# Changing a nanobody at the surface of a WbuC cupin

The target was a WbuC family cupin fold metalloprotein from Chitinivibrio alkaliphilus.

Target sequence: MSMNDIFPKGIHPALEERLLRDSRNSHRRRSHYEIHDSLQDSTQRFLNIMQRDSYIPPHTHTSPGAWELFTLCRGAAEVLLFFDETSTISQRISLRSQRMPYFCEIPAGIAHSVYAQEDDTILLEIKPGPYTPKTRADQCAWAPSEESPQAKKFLQWLKTATIGDSY

Starting nanobody, numbered sequentially along the chain: QVQLVESGGGLVQAGGSLRLSCAASGSISNLLNTGWYRQAPGKQRELVATIYASNYALYADSVKGRFTISRDNAKNTVYLQMNSLKPEDTAVYYCRHRYVIDDEKKAYWGQGTQVTVSS

The two are predicted to dock like this:
């Protein structure tokens, strides 16, 4: 534990405004705030601050036991799960204030993505540590990369598609 | 190298039950999930059910409530319990294992087992 940490940790108005501003100004249209002290922490915890046009490519956590939990702090978000190595949507989980399920946890090996339904959305994301870099196995080759000219069109499809649809 | 052997198929009357088994030989480290797929004549192979290393399971809508996927790690075997069978469940059923090898996702398929549901 670093002597620089202020106990207890939490969000205050100035920090929130900075995070929101950073997400709006980012070319990726999102920002992160790491709550854990280091990449060696056995539990990685961070805020993901997202605008509606931020595209997170579908991906898989392929390390053994690499679950990931999402909960909503502000705004609204949709978590999508996909079958295996296809764009076929297997589930959609809406995260909204004061509505079940309140959170969702993605097991290791399931392809997933998340998008914000509202601007200025804040998610708390929790996953096991220590941090390990992404590998090719974590990528979903069937989905456009973040830099692809197809990314905007694909994101729009994610927002309008229903369970069982494929791109 | 992993070999997958499906068993438990056969002929059954509508409303009956079958239990399919997928036994794996060899090492299965870095397993992501095991799925059951089926292919009827003239149709594309479709996912029926899948179970992840965490035991989280997903089902196609057409089989929800009728089929159950499960795993026995001691026997290195995945099962598909098929209840309330319908003629439209008639197909060759294939087991598929997904793994990570050398930072790539790989899949292995069994040879398939025939399921025939008579009306």
């Amino acid at each position: 534990m670093s002597m620089n940490d202020i106990f207890p940790k939490g969000i205050h108005p100035a920090l929130e405004e900075r995070l929101l501003r950073d997400s709006r100004n980012s070319h990726r249209r999102r920002s992160h705030y790491e709550i854990h002290d280091s990449l060696q922490d056995s539990t990685q915890r961070f805020l993901n601050i997202m605008q509606r046009d931020s595209y997170i490519p579908p991906h898989t956590h392929t390390s053994p036991g690499a679950w990931e939990l999402f909960t909503l702090c502000r705004g609204a978000a949709e978590v999508l799960l996909f079958f295996d190595e296809t764009s076929t949507i297997s589930q959609r989980i809406s995260l909204r204030s004061q509505r079940m399920p309140y959170f969702c946890e993605i097991p290791a090996g399931i392809a997933h993505s998340v998008y914000a339904q509202e601007d200025d959305t804040i998610l708390l994301e929790i996953k096991p540590g220590p941090y390990t870099p992404k590998t090719r196995a974590d990528q979903c080759a069937w989905a456009p990369s973040e830099e692809s000219p197809q990314a905007k069109k694909f994101l729009q499809w994610l927002k309008t598609a229903t369970i069982g649809d494929s791109y | 190298q992993v070999q997958l052997v499906e068993s438990g198929g056969g002929l059954v009357q509508a409303g009956g039950s079958l239990r399919l088994s997928c036994a794996a030989s060899g090492s299965i480290s870095n397993l992501l999930n095991t799925g059951w797929y089926r292919q009827a004549p003239g149709k594309q192979r479709e996912l029926v059910a899948t179970i992840y290393a965490s035991n989280y399971a997903l089902y196609a809508d057409s089989v929800k409530g009728r089929f159950t996927i499960s795993r026995d790690n001691a026997k290195n075997t995945v099962y598909l319990q098929m209840n309330s069978l319908k003629p439209e469940d008639t197909a060759v059923y294939y087991c598929r294992h997904r793994y990570v090898i050398d930072d790539e996702k790989k899949a292995y398929w069994g040879q398939g087992t025939q399921v025939t549901v008579s009306s």

All structures and binding effects here were computed, and none has been checked by experiment.

## 1. L32I

Let's begin in the nanobody's CDR1, where L32I was predicted to leave binding about the same. Leucine had rested against the target's T62, while isoleucine leaned toward G109. One small nonpolar contact apparently stood in for another, and the starting design remained the best design so far.

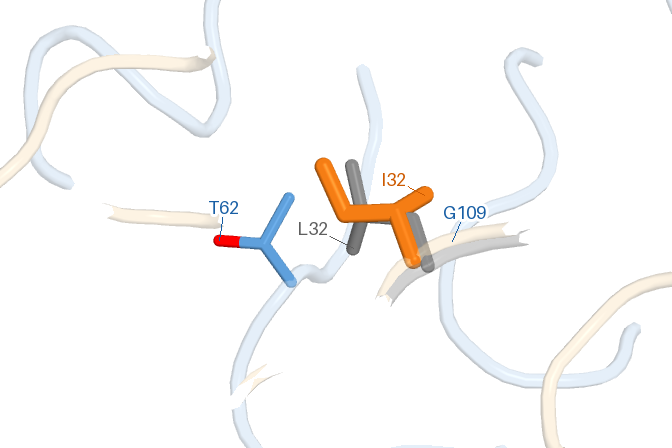
The L32I change near target T62 and G109, with the old side chain gray, the new one orange and target residues blue. These views use one predicted model apiece and draw its polar contacts as dashes; the text goes by what most predictions agree on, which may be fewer bonds.

## 2. R98N

In CDR3, R98N also made little difference to predicted binding. Arginine had formed salt bridges with the target's D84 and E85, whereas asparagine only grazed E85. Those bridges looked valuable, but the result suggested they were dispensable, perhaps because other positive side chains served the same acids. The change was not kept.

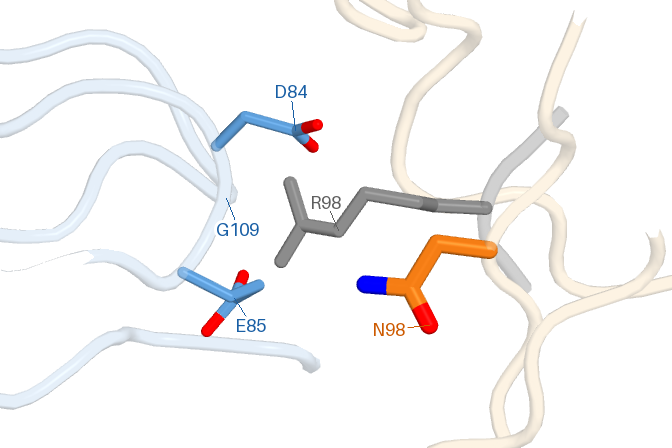
R98N beside target D84, E85 and G109.

## 3. Y56L/L58G

The pair Y56L/L58G, in CDR2, was predicted to diminish binding sharply and was dropped. Leucine at 56 still lay against the target's P107 and I110, but lacked tyrosine's ring and its hydrogen bond to Q91. Glycine at 58 gave up nearly all contact with target F83. Thinner coverage of this hydrophobic patch was a plausible cause, though we could not divide the blame between the changes.

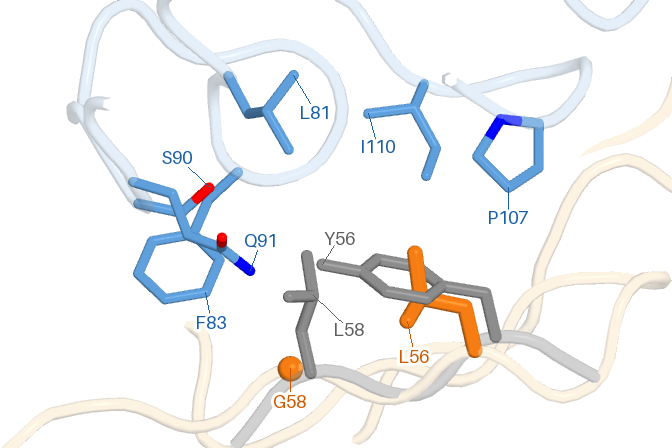
Y56L/L58G near target F83, Q91, P107 and I110.

## 4. Y52G

Y52G, also in CDR2, brought a large predicted loss of binding. The tyrosine had covered the target's G109 and I110, and without it the nanobody could not be placed reliably. A target glycine leaves backbone exposed for a flat ring to lie on, so removing the ring probably took away an important support. Tyrosine stayed.

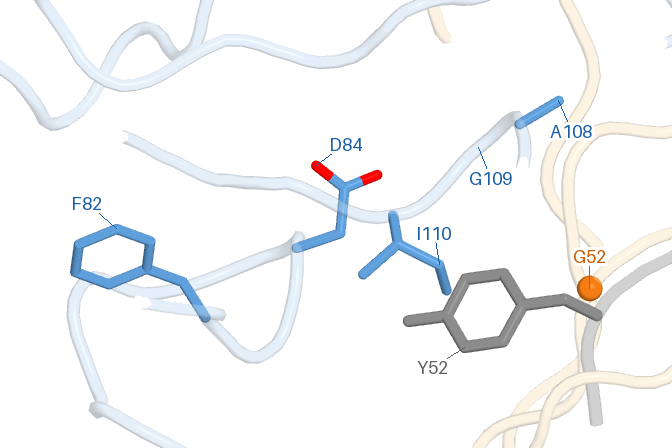
Y52G with target D84, G109 and I110.

## 5. T50Y

Predicted binding fell steeply with T50Y, and the variant was discarded. This CDR2 threonine had only brushed the target's D84, which might have suggested space to fill. With tyrosine, however, no dependable arrangement of the complex emerged. The ring may simply have been too large for the gap beside the aspartate.

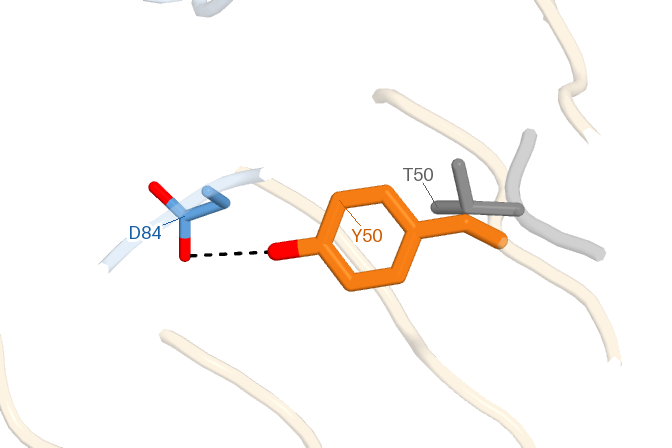
T50Y next to target D84.

## 6. T50W/Y56R

T50W/Y56R was likewise predicted to diminish binding greatly, and its position on the target was uncertain. Tryptophan put an even larger ring near target D84, while arginine brought a charge to where tyrosine had met target P107, I110 and Q91. Crowding at 50 would fit the previous variant, but the arginine's own effect remained unknown. Neither change was retained.

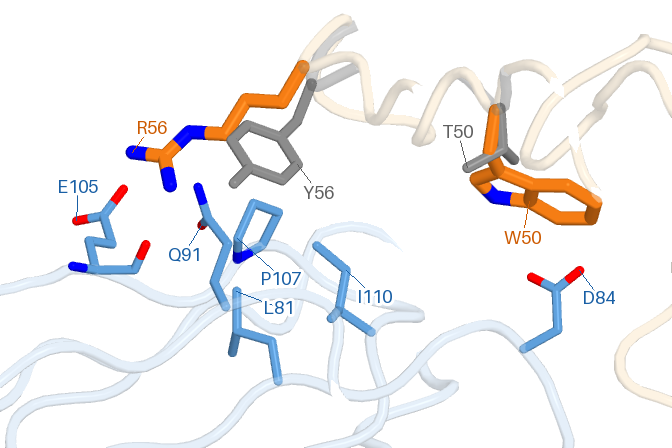
T50W/Y56R laid onto the earlier design's pose, with target D84, Q91, P107 and I110.

## 7. S54L

With S54L, binding was predicted to diminish severely. The CDR2 serine had sat at the edge of the target's P107, hardly in contact. Leucine can pair well with proline, yet this variant yielded no trustworthy binding geometry and was set aside. Perhaps the loop needed a small or polar residue here.

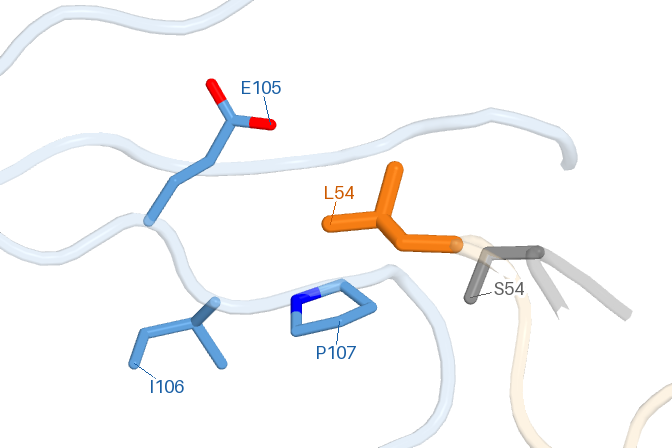
S54L laid onto the earlier design's pose, near target E105, I106 and P107.

## 8. N33K

Back in CDR1, N33K caused a large drop in predicted binding and was rejected. Asparagine had hydrogen-bonded to the target's D84. You might expect lysine to turn that into a salt bridge, but the modeled complex became unreliable. A likely reading is that lysine was too long for a site suited to a short hydrogen-bond donor.

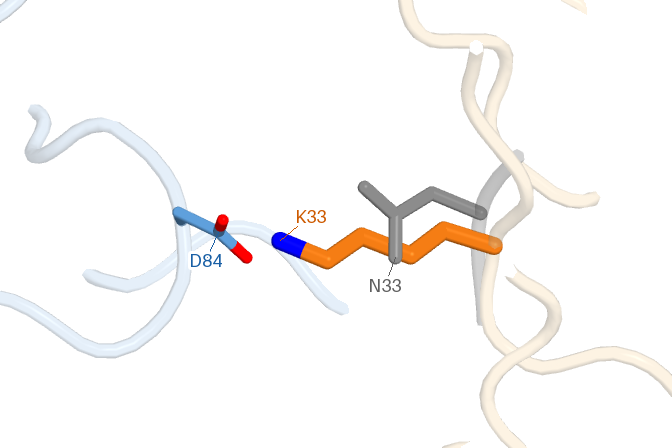
N33K beside target D84.

## 9. S54F

S54F was predicted to diminish binding drastically. Phenylalanine replaced the serine that skimmed target P107, and no convincing placement resulted. Both larger hydrophobic residues at this position had now fared badly, though the slight original contact could not tell us whether bulk or the missing hydroxyl was responsible. Serine stayed.

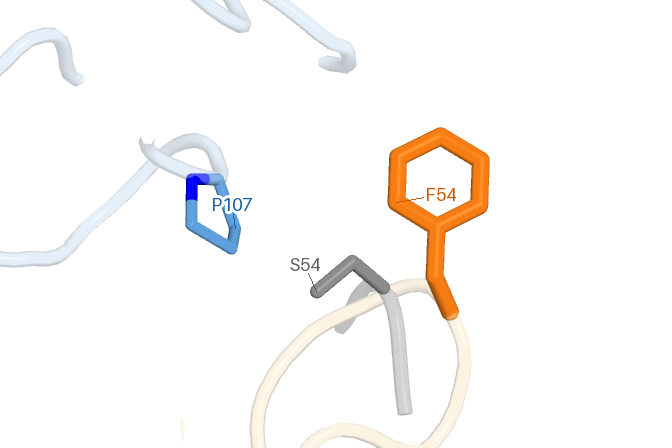
S54F laid onto the earlier design's pose, beside target P107.

## 10. N33T/L58F

Together, N33T/L58F were predicted to diminish binding. Threonine preserved the hydrogen bond to target D84, while phenylalanine at 58 left target F83 for L81, Q91 and I110. Elsewhere, the nanobody's Y37 lost its hydrogen bond to D84, and its K105 lost the salt bridge to target E85. The rigid ring may have shifted the fit, but this variant could not separate the two changes. Both were dropped.

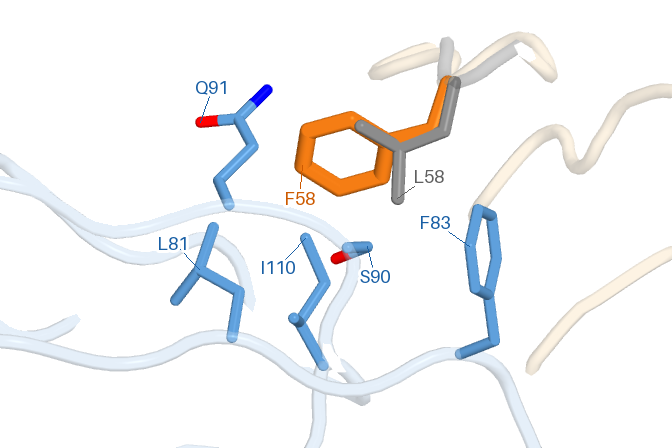
The L58F change of N33T/L58F, among target L81, F83, Q91 and I110.

## 11. L32R

A large loss of binding was predicted for L32R. Leucine's contact with target T62 gave way to a complex too uncertain to interpret. Since isoleucine had been tolerated, this CDR1 site seemed to accept a compact hydrophobic residue more readily than a long, charged one. We still had the starting design as the best design so far.

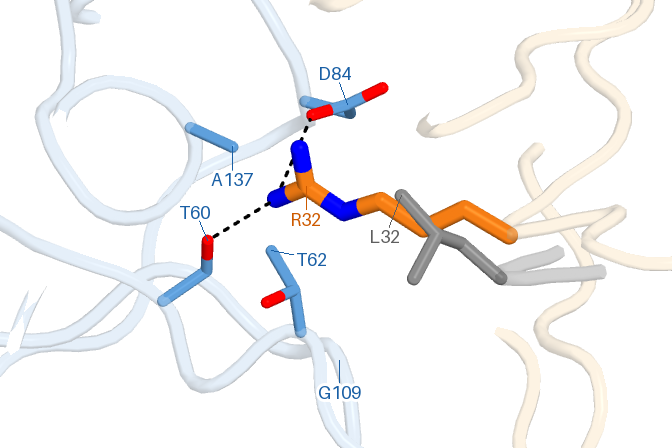
L32R near target T60, T62, D84 and G109.

## 12. Y52L

Y52L was predicted to diminish binding, although less severely than glycine at the same position. Leucine kept the contacts with target G109 and I110 and even reached P107. Touching more residues was therefore not enough. Tyrosine's flat ring or its hydroxyl presumably offered something leucine could not, and it was retained.

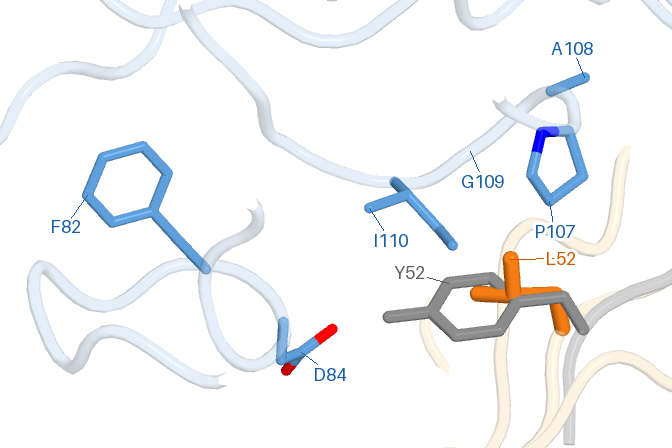
Y52L against target P107, G109 and I110.

## 13. N33S/E104L

For N33S/E104L, predicted binding was essentially unchanged. Serine maintained the hydrogen bond to target D84. In CDR3, leucine gave up glutamate's salt bridge to target R136 and only skimmed R136 and A137. Around D84, the nanobody's T50 gained a hydrogen bond while its Y37 and R96 lost their polar links. The changes might each have been harmless or might have offset one another, and neither was carried forward.

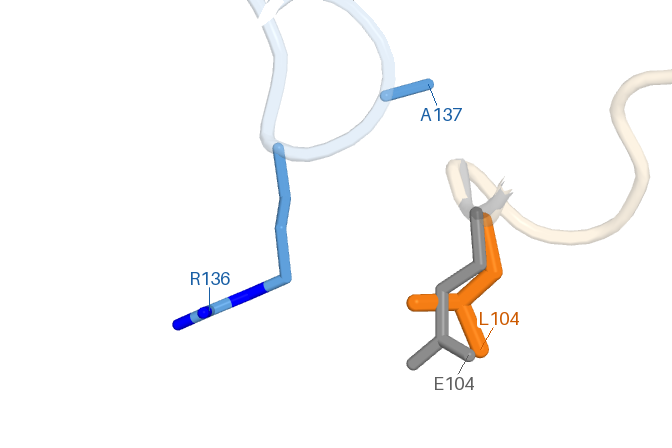
The E104L change of N33S/E104L, beside target R136 and A137.

## 14. Y56F/L58M

Y56F/L58M was predicted to boost binding and became the best design so far. Phenylalanine stayed against the target's P107 and I110 without the hydrogen bond to Q91, so that bond was evidently not essential. Methionine maintained contact with target F83. An aromatic ring beside a flexible nonpolar chain may have fitted this patch more closely, but the contacts changed little, and the credit belonged to the pair.

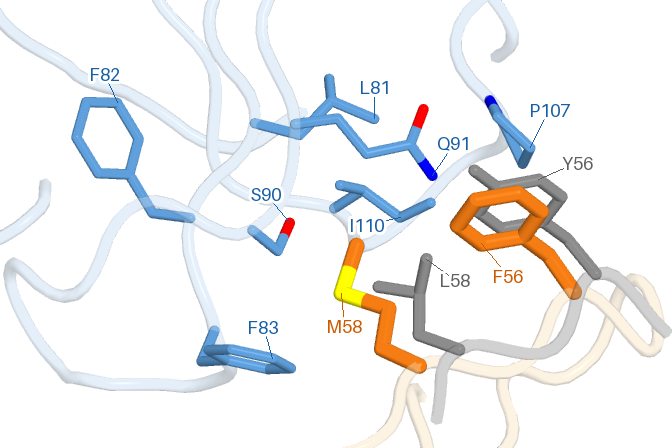
Y56F/L58M with target F83, Q91, P107 and I110.

## 15. N33T

Added to that design, N33T gave a predicted boost in binding and was kept. Threonine preserved the hydrogen bond to target D84 and also nestled against it. The nanobody's L47 gained contact with D84 and its T50 with target F83, while its Y37 switched from D84 to E85 and its R96 lost the bridge to D84.

The short, branched side chain seemed to seat the acidic loop more snugly. In hindsight, L58F became the likelier liability in N33T/L58F, although the backgrounds differed.

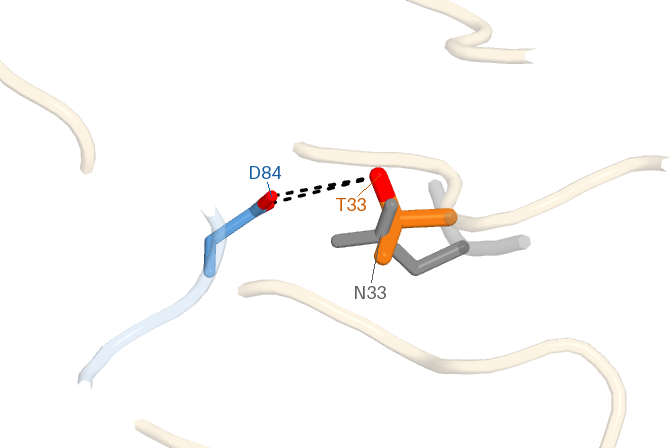
N33T next to target D84.

## 16. Y99L

Y99L, in CDR3, was predicted to diminish binding dramatically and was discarded. Neither tyrosine nor leucine touched the target consistently, so direct contacts did not explain the result. Nearby, the nanobody's Y37 and R96 lost their links to target E85, with R96 turning to D84. The tyrosine may have helped hold CDR3 in shape.

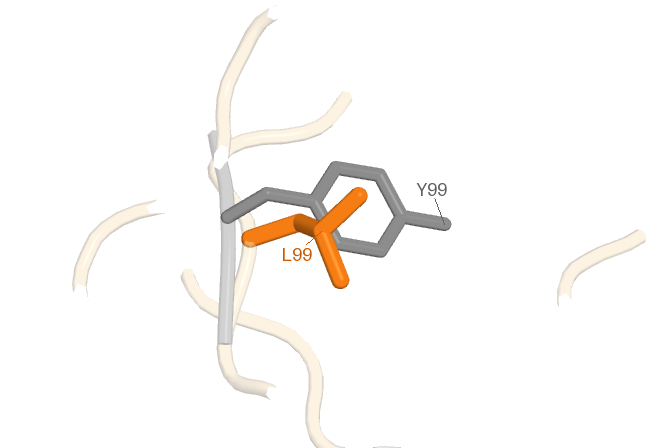
Y99L, with no target residue close enough to be drawn.

## 17. T50P

Binding was predicted to diminish with T50P. In the best design so far, this threonine lay against target F83 and D84 and hydrogen-bonded to D84. Proline preserved the close contacts but could not donate that bond, and the nanobody's T33 also lost its snug fit against D84. The missing hydroxyl or a strained backbone could have been responsible. Threonine stayed.

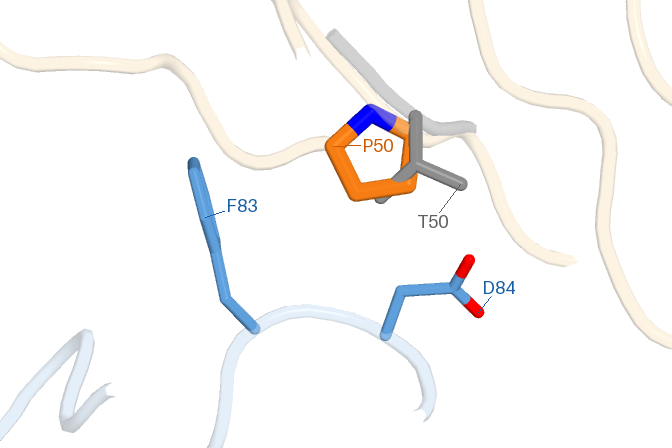
T50P beside target F83 and D84.

## 18. R98L

R98L was predicted to boost binding and was carried forward. Leucine surrendered arginine's salt bridges to target D84 and E85 but still rested against E85. The nanobody's R96 moved its bridge from E85 to D84, and its K105 gained close contact with E85.

Those neighbors probably supplied enough positive charge already. Asparagine had shed the same charge without benefit, albeit in the starting design, which suggested that leucine's nonpolar contact mattered too.

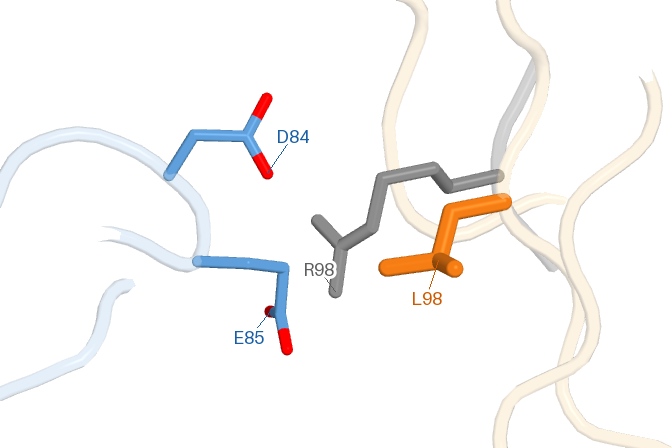
R98L beside target D84 and E85.

## What this target wants from a binder

The best design overall carried N33T/Y56F/L58M/R98L. It was predicted to bind far better than the starting nanobody, with a confidently modeled interface.

Final sequence: QVQLVESGGGLVQAGGSLRLSCAASGSISNLLTTGWYRQAPGKQRELVATIYASNFAMYADSVKGRFTISRDNAKNTVYLQMNSLKPEDTAVYYCRHLYVIDDEKKAYWGQGTQVTVSS

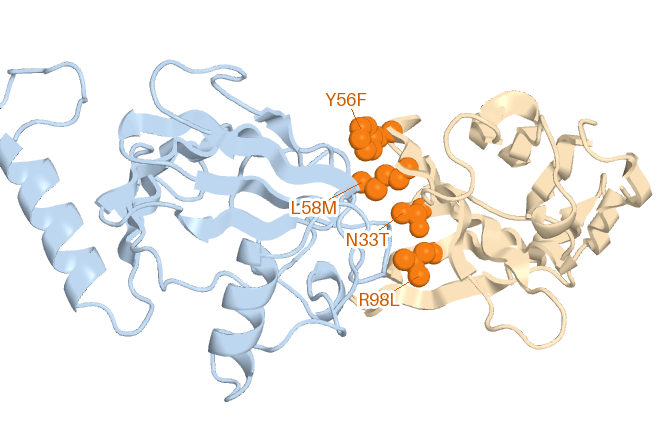
The whole final complex, with the target pale blue, the nanobody pale orange and the side chains that differ from the start as orange spheres.

So, what did the predictions favor? Around the target's D84 and E85, they favored short hydrogen-bond donors at nanobody positions 33 and 50, ideally threonines. The nanobody's R96 and K105 supplied the salt bridges, while position 98 did best as leucine.

Over the target's hydrophobic surface, they favored aromatic and flexible nonpolar side chains. The nanobody's Y52 covered target G109 and I110 and hydrogen-bonded to the backbone of D84. Its F56 met I110, its M58 spanned L81, F82, F83, S90 and I110, and its L47 also lay against F83.

At target T62, leucine or isoleucine suited nanobody position 32. CDR3 reached target A137 through V100 and a backbone hydrogen bond from D103, though neither was varied, and the salt bridge from its E104 to target R136 appeared replaceable.

The predictions argued against long, charged residues at nanobody positions 32 and 33, large rings or proline at 50, and bulky hydrophobic residues at 54. They also favored leaving both Y52 and Y99 in place, even though Y99 made no lasting contact with the target.